Mutating a nanobody against a TXK-like tyrosine kinase

The target was a TXK-like tyrosine-protein kinase from Euteleostomi, and its sequence may represent a single domain: MTRYVLDNQYTSSMGSRFPVKWSPPEVLHFNKFSNKSDVWSFGMLMWEVFSEGKTPFENRSNLEVVEEVTQGGRLYRPHRASAHIYNIMYRCWHERPHGRPSFSELLQIIRLITEEETDT

The starting binder was a nanobody: QVQLVESGGGLVQAGDSLRLSCAASGRLSGILYYGWFRQAPGKERERVASINARTGSTDYADSVKGRFTISRDNAKRTLYLQMNTLKPEDTAVYYCAASDTRLKEYWGQGTQVTVSS

This is the structural model for those sequences.
């Protein structure tokens, strides 16, 4: 996905239907996939879960999302997410891949929160 | 459209420094990311460094961290790559690249950097 046919949504070397709204900046720009780009997508999944299935960036075009995300814009806190839960998904969206938690760290954080909520 | 022209490549010895320049022209207001890439013979093109045109945030490949610095002079419309402590494994064709709001990529023609022992 290093070359795109331009439309108002996105361009891609593999076609025009790339999942822009779930992608980190380094994937959007120059196609750099890694475990840390997967962590970003996990954060998006968390947001969807705590938003009871809402679509990320609803009513925004892919073009608007690319611009907003590149400028540091991020999804709001879902009403079902505590401030602590929101902090976790927000950390998944650090601009630099190295600034994002690892999946190992995420697992530990989630386990601790689950134990706190079940009174352990 | 956007055009990118690299300069500053050449033959140097291990341990030397070299600064690459990339002159950018055309409609630059839509560019969101700039980068330097390189391709050694027989290898895939790899990202060396990138800079976010909106925030100024930079990122580097592990192989060049601490030795290379990407920077941009907005007034001169020029992207730089300062390469210090060059090693023979840095030998490659270096490409300047840009990505816009529509995710269209623009690439320069490349400049050769050769580091001899």
């Amino acid at each position: 996905m290093t070359r795109y046919v331009l439309d108002n949504q996105y361009t891609s070397s593999m076609g025009s239907r790339f999942p822009v709204k779930w992608s980190p900046p380094e994937v959007l720009h120059f196609n750099k996939f890694s475990n840390k780009s997967d962590v970003w997508s996990f954060g998006m999944l968390m947001w969807e879960v705590f938003s009871e299935g809402k679509t990320p960036f609803e009513n925004r075009s892919n073009l608007e999302v690319v611009e907003e995300v590149t400028q540091g814009g991020r999804l709001y806190r879902p009403h079902r997410a505590s401030a602590h839960i929101y902090n976790i998904m927000y950390r998944c969206w650090h601009e630099r891949p190295h600034g994002r938690p690892s999946f190992s760290e995420l697992l530990q954080i989630i386990r601790l929160i689950t134990e706190e909520e079940t009174d352990t | 459209q956007v055009q990118l022209v690299e300069s500053g490549g050449g033959l140097v010895q291990a341990g030397d420094s070299l600064r690459l320049s990339c002159a950018a022209s055309g409609r630059l207001s839509g560019i969101l990311y700039y980068g330097w890439f390189r391709q050694a013979p027989g290898k895939e093109r790899e990202r060396v460094a990138s800079i976010n045109a909106r925030t100024g945030s930079t990122d580097y490949a592990d192989s060049v961290k601490g030795r290379f610095t990407i920077s941009r002079d907005n007034a001169k419309r020029t992207l730089y790559l300062q390469m210090n402590t060059l090693k023979p494994e840095d030998t490659a064709v270096y490409y300047c690249a840009a990505s816009d709001t529509r995710l269209k990529e623009y690439w320069g023609q490349g400049t050769q950097v050769t580091v001899s022992s």

The site comprised target helix residues P25, E26, L28, L63, V66, E67, T70, Q71 and P97, and loop residues V20, H29 to K32, E95 and R96. Numbering runs sequentially along each chain, without an antibody scheme. All structures and outcomes here were computed, and none was measured. In each round, a script mutated the working design, the best binder so far.

Round 1 tested S57R in CDR2, and the predicted verdict was an equivalent binder. Serine had hydrogen-bonded to target R96, whereas arginine lay against target E95 and formed a salt bridge with it. Exchanging one partner for the other apparently gained nothing, and serine stayed.

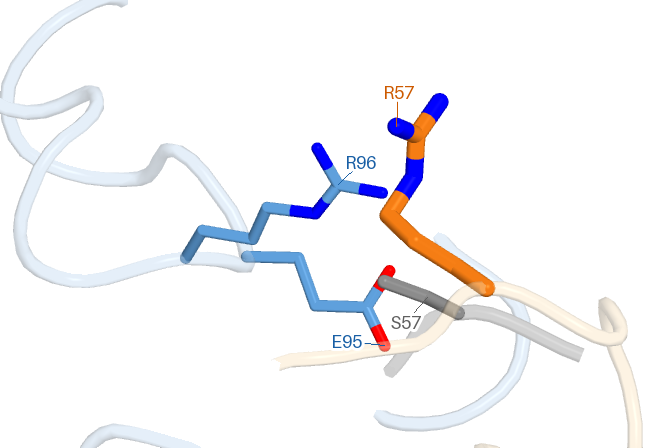
S57R beside target E95 and R96, with the old side chain gray, the new one orange and target residues blue. These views use one predicted model apiece and draw its polar contacts as dashes; the text goes by what most predictions agree on, which may be fewer bonds.

Round 2 turned to S57T, which helped predicted binding. Threonine hydrogen-bonded to target E95 instead of R96 and packed against both, so its extra methyl group may have improved the fit. The mutation entered the working design.

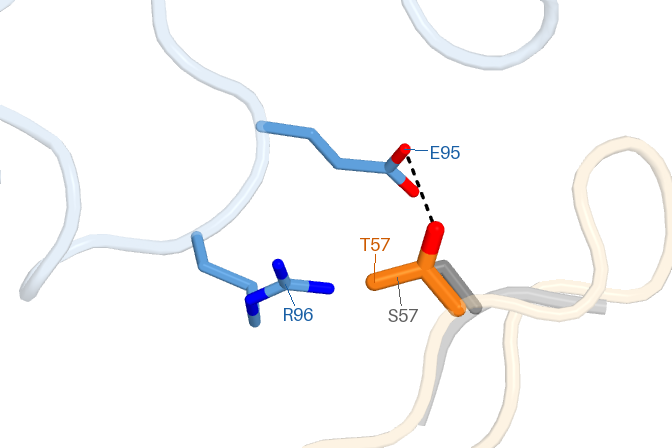
S57T beside target E95 and R96.

With S99V introduced in round 3, predicted affinity fell sharply. This CDR3 serine had hydrogen-bonded to target H29 and rested against H29 and F30. The variant could not be placed reliably and was dropped. Valine lacks the hydroxyl, and its branched shape may also have crowded the rings.

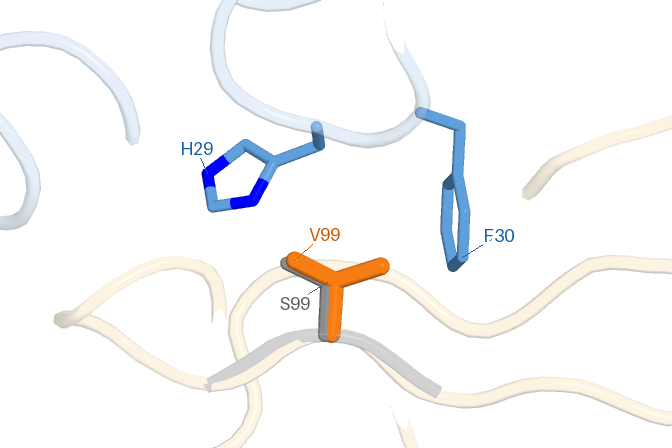
S99V overlaid on the earlier pose, with target H29 and F30.

In the predictions for round 4, E105I in CDR3 appeared to compromise binding. Glutamate had packed against target F30, but isoleucine only grazed target H29. Binder A97, S99 and W107 also lost their packing on target F30, although binder Y33 gained it and binder L103 reached target H29. The more hydrophobic residue seemingly disturbed the fit around the phenyl ring, and glutamate was retained.

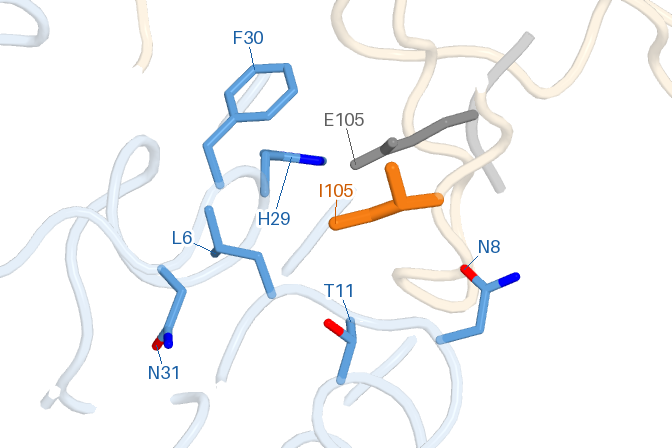
E105I with nearby target residues, including H29, F30 and N31.

Round 5 tested T58D+T101S, and the predicted verdict was an improved binder. In CDR2, threonine had scarcely reached target R96, while aspartate formed a salt bridge and a backbone hydrogen bond with it. In CDR3, glancing contacts with target L63, V66 and E67 gave way to packing and a hydrogen bond with E67, which lost its salt bridge to binder R54. Either mutation could explain the gain, and both were carried forward.

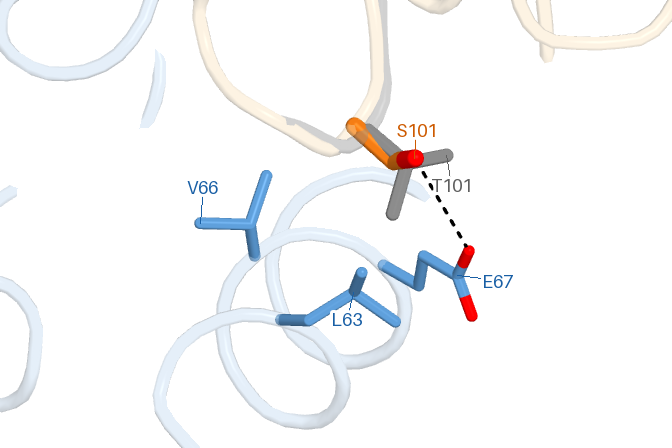
T101S beside target L63, V66 and E67.

Round 6 brought A97S in CDR3, which badly hurt predicted binding. Alanine had sat against target F30, and the variant gave no dependable model of the complex. A hydroxyl may be costly to bury beside that nonpolar ring. Alanine stayed.

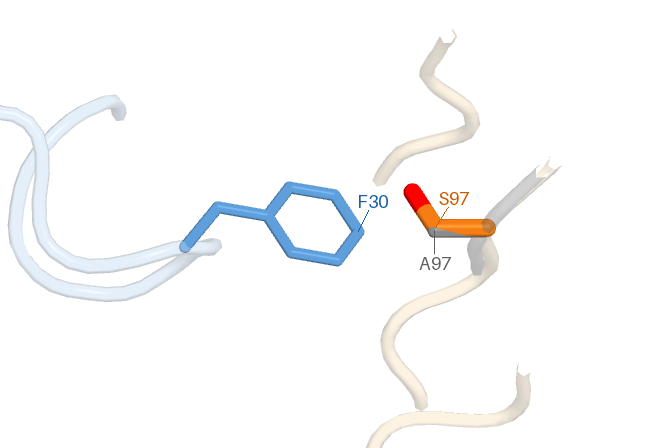
A97S overlaid on the earlier pose, with target F30.

With T57S introduced in round 7, predicted affinity fell. Serine recovered its hydrogen bond to target R96 but gave up threonine's bond to target E95 and its packing against both residues. The reversal agreed with round 2, and threonine remained.

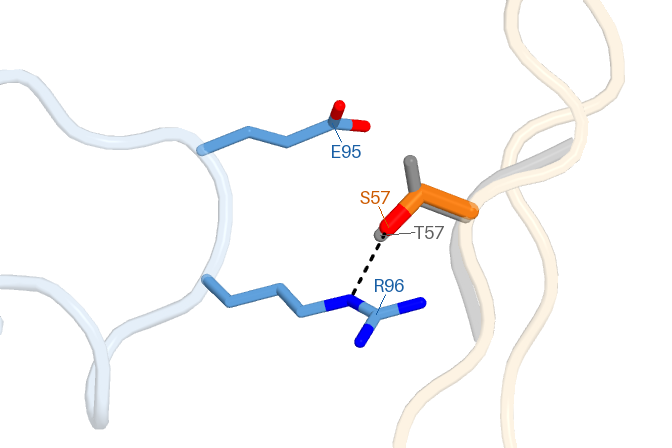
T57S beside target E95 and R96.

As modelled in round 8, T57A appeared to weaken binding and was discarded. Alanine still touched target E95, but lost the hydrogen bond to it and the packing against target R96. A methyl group alone seemed insufficient here.

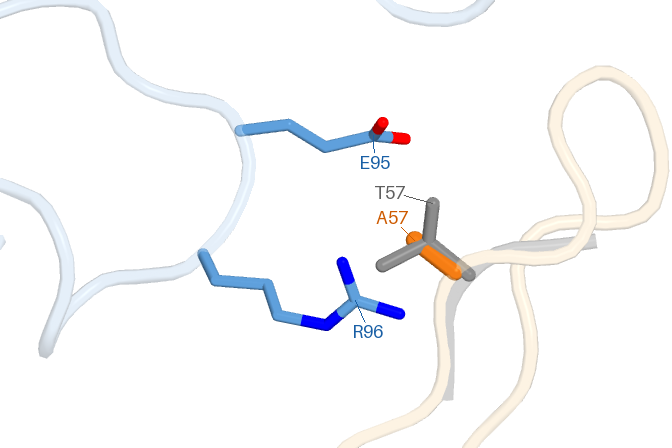
T57A beside target E95 and R96.

For Y33L+T55D in round 9, the predicted verdict was a severely impaired binder. Y33 in CDR1 had lain against target P25, H29 and T70, while T55 in CDR2 touched target Q71 and E95 and hydrogen-bonded to the latter. The variant's placement was uncertain. Removing the broad ring or putting a negative charge near target E95 could each have been responsible, and neither mutation was kept.

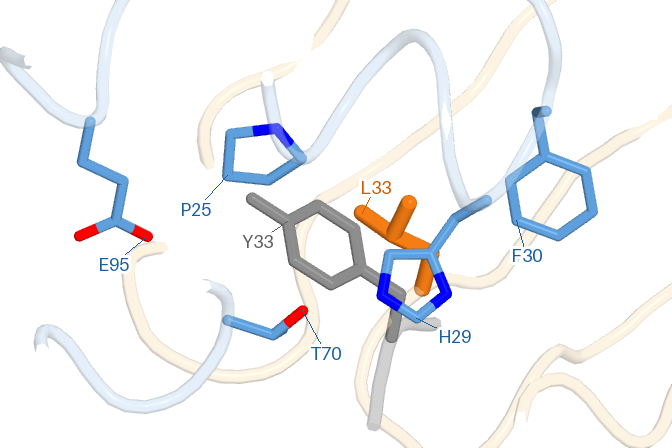
Y33L among target P25, H29, F30, T70 and E95.

Round 10 turned to A97I+S101K, which greatly hurt predicted binding and was rejected. Alanine had contacted target F30, and serine had packed against and hydrogen-bonded to target E67. Although lysine could in principle pair with that glutamate, no convincing complex emerged. One or both larger side chains may have lacked room.

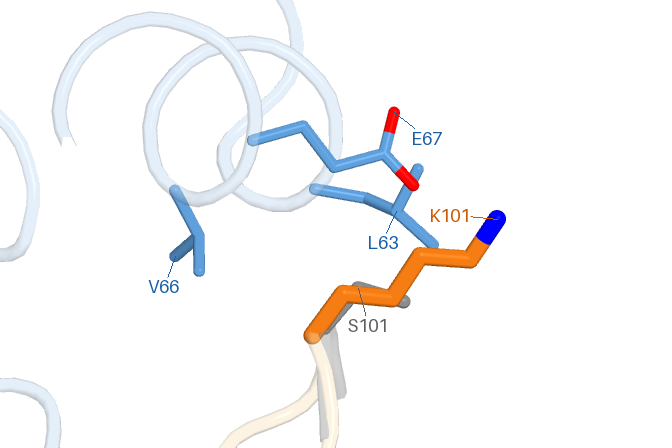
S101K overlaid on the earlier pose, with target L63, V66 and E67.

With Y33F+E105T introduced in round 11, predicted affinity fell. Phenylalanine preserved tyrosine's contacts with target P25, H29 and T70 and added F30, which binder S50 also reached. Threonine, however, left target F30 and merely brushed H29, and binder W107 lost its contact with target F30 too. The resemblance to round 4 suggested E105T as the cause, but it was not tested alone. Both mutations were dropped.

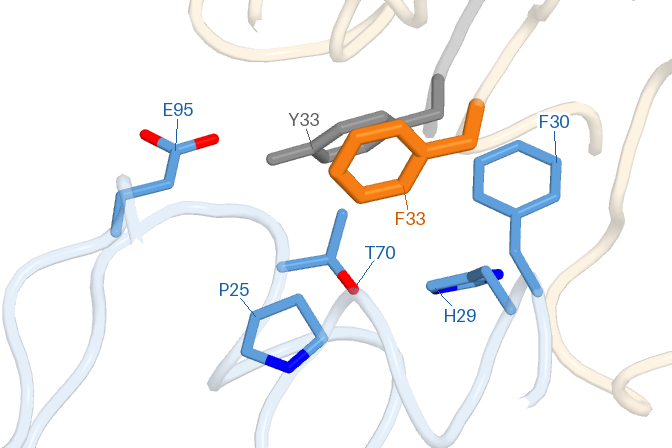
Y33F among target P25, H29, F30, T70 and E95.

In the predictions for round 12, N52L+D58Y in CDR2 appeared to compromise binding severely. Asparagine had hydrogen-bonded to target E95 and the backbone of target T70, while aspartate held target R96 by a salt bridge and a backbone hydrogen bond. Leucine's side chain cannot hydrogen-bond and tyrosine is uncharged, so lost polar pairing was a plausible cause, though there was no trustworthy structure to confirm it. The working design was unchanged.

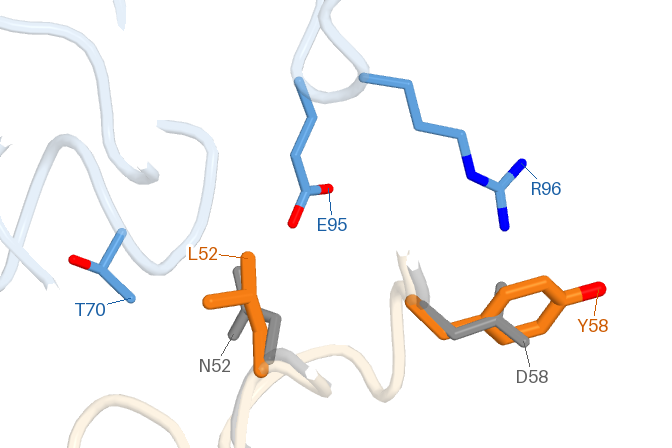
N52L+D58Y overlaid on the earlier pose, with target T70, E95 and R96.

Round 13 tested T57Y, and the predicted verdict was an improved binder. Tyrosine kept the packing against target E95 and R96 without threonine's hydrogen bond, and binder Y33 gained contact with target F30. Meanwhile, binder D58 lost its salt bridge and backbone hydrogen bond to target R96, and binder S101 its hydrogen bond to target E67. Long charged side chains offer nonpolar surface too, and covering it with a ring may have outweighed these losses. Tyrosine joined the working design.

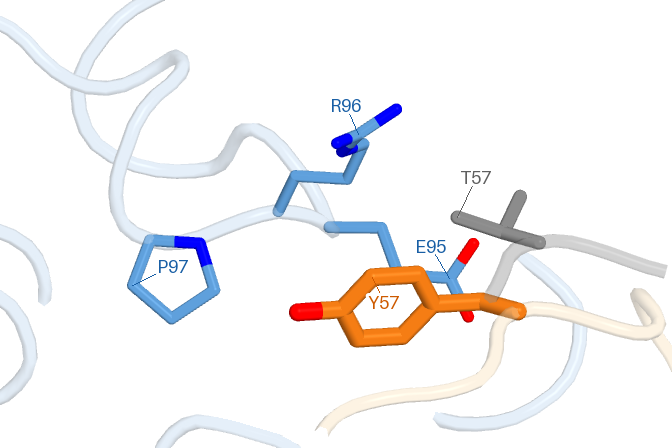
T57Y beside target E95, R96 and P97.

Round 14 brought Y34F in CDR1, which left predicted binding about the same. Either ring only skimmed target F30, suggesting that the hydroxyl mattered little. Binder S101 regained its hydrogen bond to target E67 without evident benefit, and tyrosine stayed.

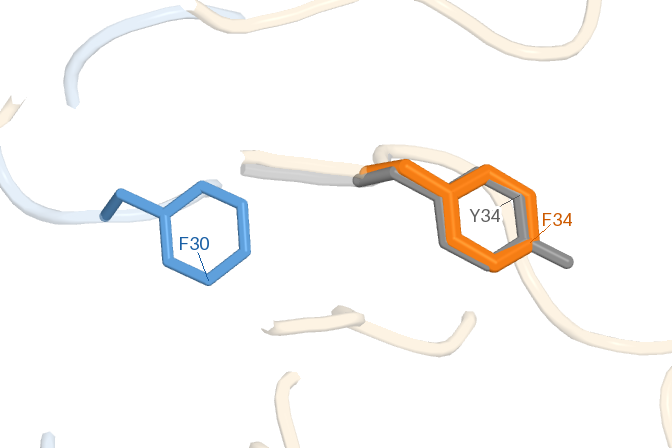
Y34F beside target F30.

With D59T introduced in round 15, predicted affinity fell steeply. This CDR2 aspartate had formed a salt bridge with target K32, whereas neutral threonine found no lasting partner on the target. The charge pair was probably important, and aspartate was retained.

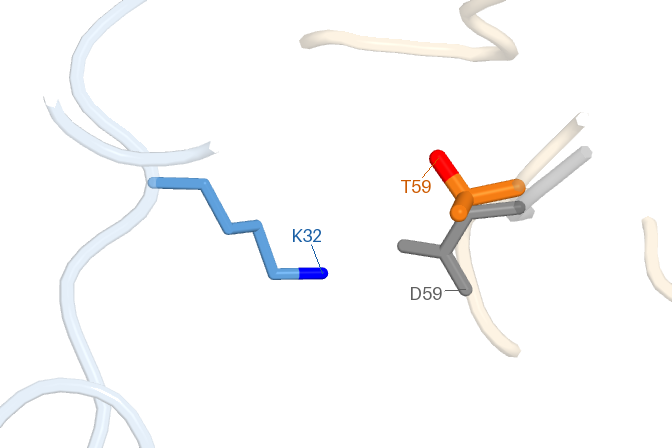
D59T beside target K32.

As modelled in round 16, Y57S+K104Y appeared to weaken binding and was set aside. Serine still touched target E95 but replaced the packing against target R96 with a hydrogen bond, and binder D58 regained its salt bridge to that arginine. Neither residue at CDR3 position 104 engaged the target consistently, so losing the ring at binder position 57 was the likelier cause, though unproven.

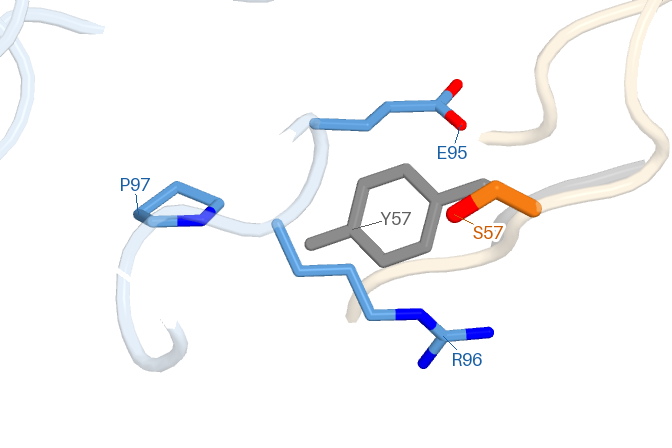
Y57S beside target E95, R96 and P97.

The best design came from round 13, differed from the start by S57Y+T58D+T101S, and was predicted to bind far better: QVQLVESGGGLVQAGDSLRLSCAASGRLSGILYYGWFRQAPGKERERVASINARTGYDDYADSVKGRFTISRDNAKRTLYLQMNTLKPEDTAVYYCAASDSRLKEYWGQGTQVTVSS

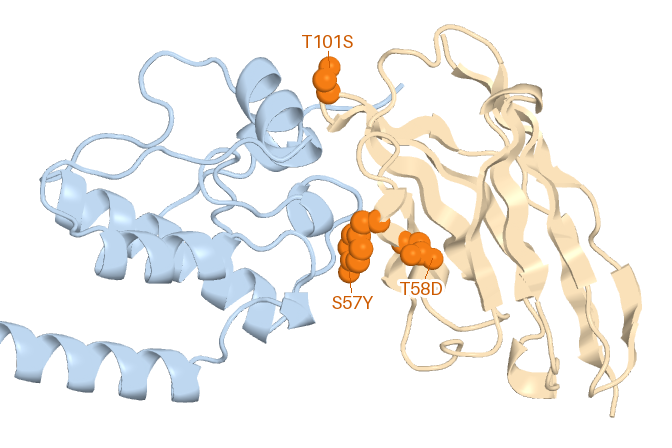
The final complex, with the target pale blue, the binder pale orange and side chains that differ from the start as orange spheres.

Overall, the predictions favored a binder that fitted closely around target H29 and F30, using an aromatic residue at 33, a small nonpolar alanine at 97, a hydrogen-bonding serine at 99 and glutamate at 105. Binder L32, F37 and L103 added hydrophobic contacts but were never varied. In CDR2, the predictions favored aspartate at 59 opposite target K32, and a side chain at 57 that packed against both target E95 and R96, with tyrosine ahead of threonine. Binder N52 and T55 supplied hydrogen bonds to target E95, although, like Y33, D58 and S101, they were tested only in paired mutations.

The predictions argued against serine at binder position 97, valine at 99, isoleucine at 105, serine or alanine at 57, and threonine in place of the acid at 59. A new salt bridge or hydrogen bond did not by itself ensure a predicted gain, so each is best weighed together with the packing around it.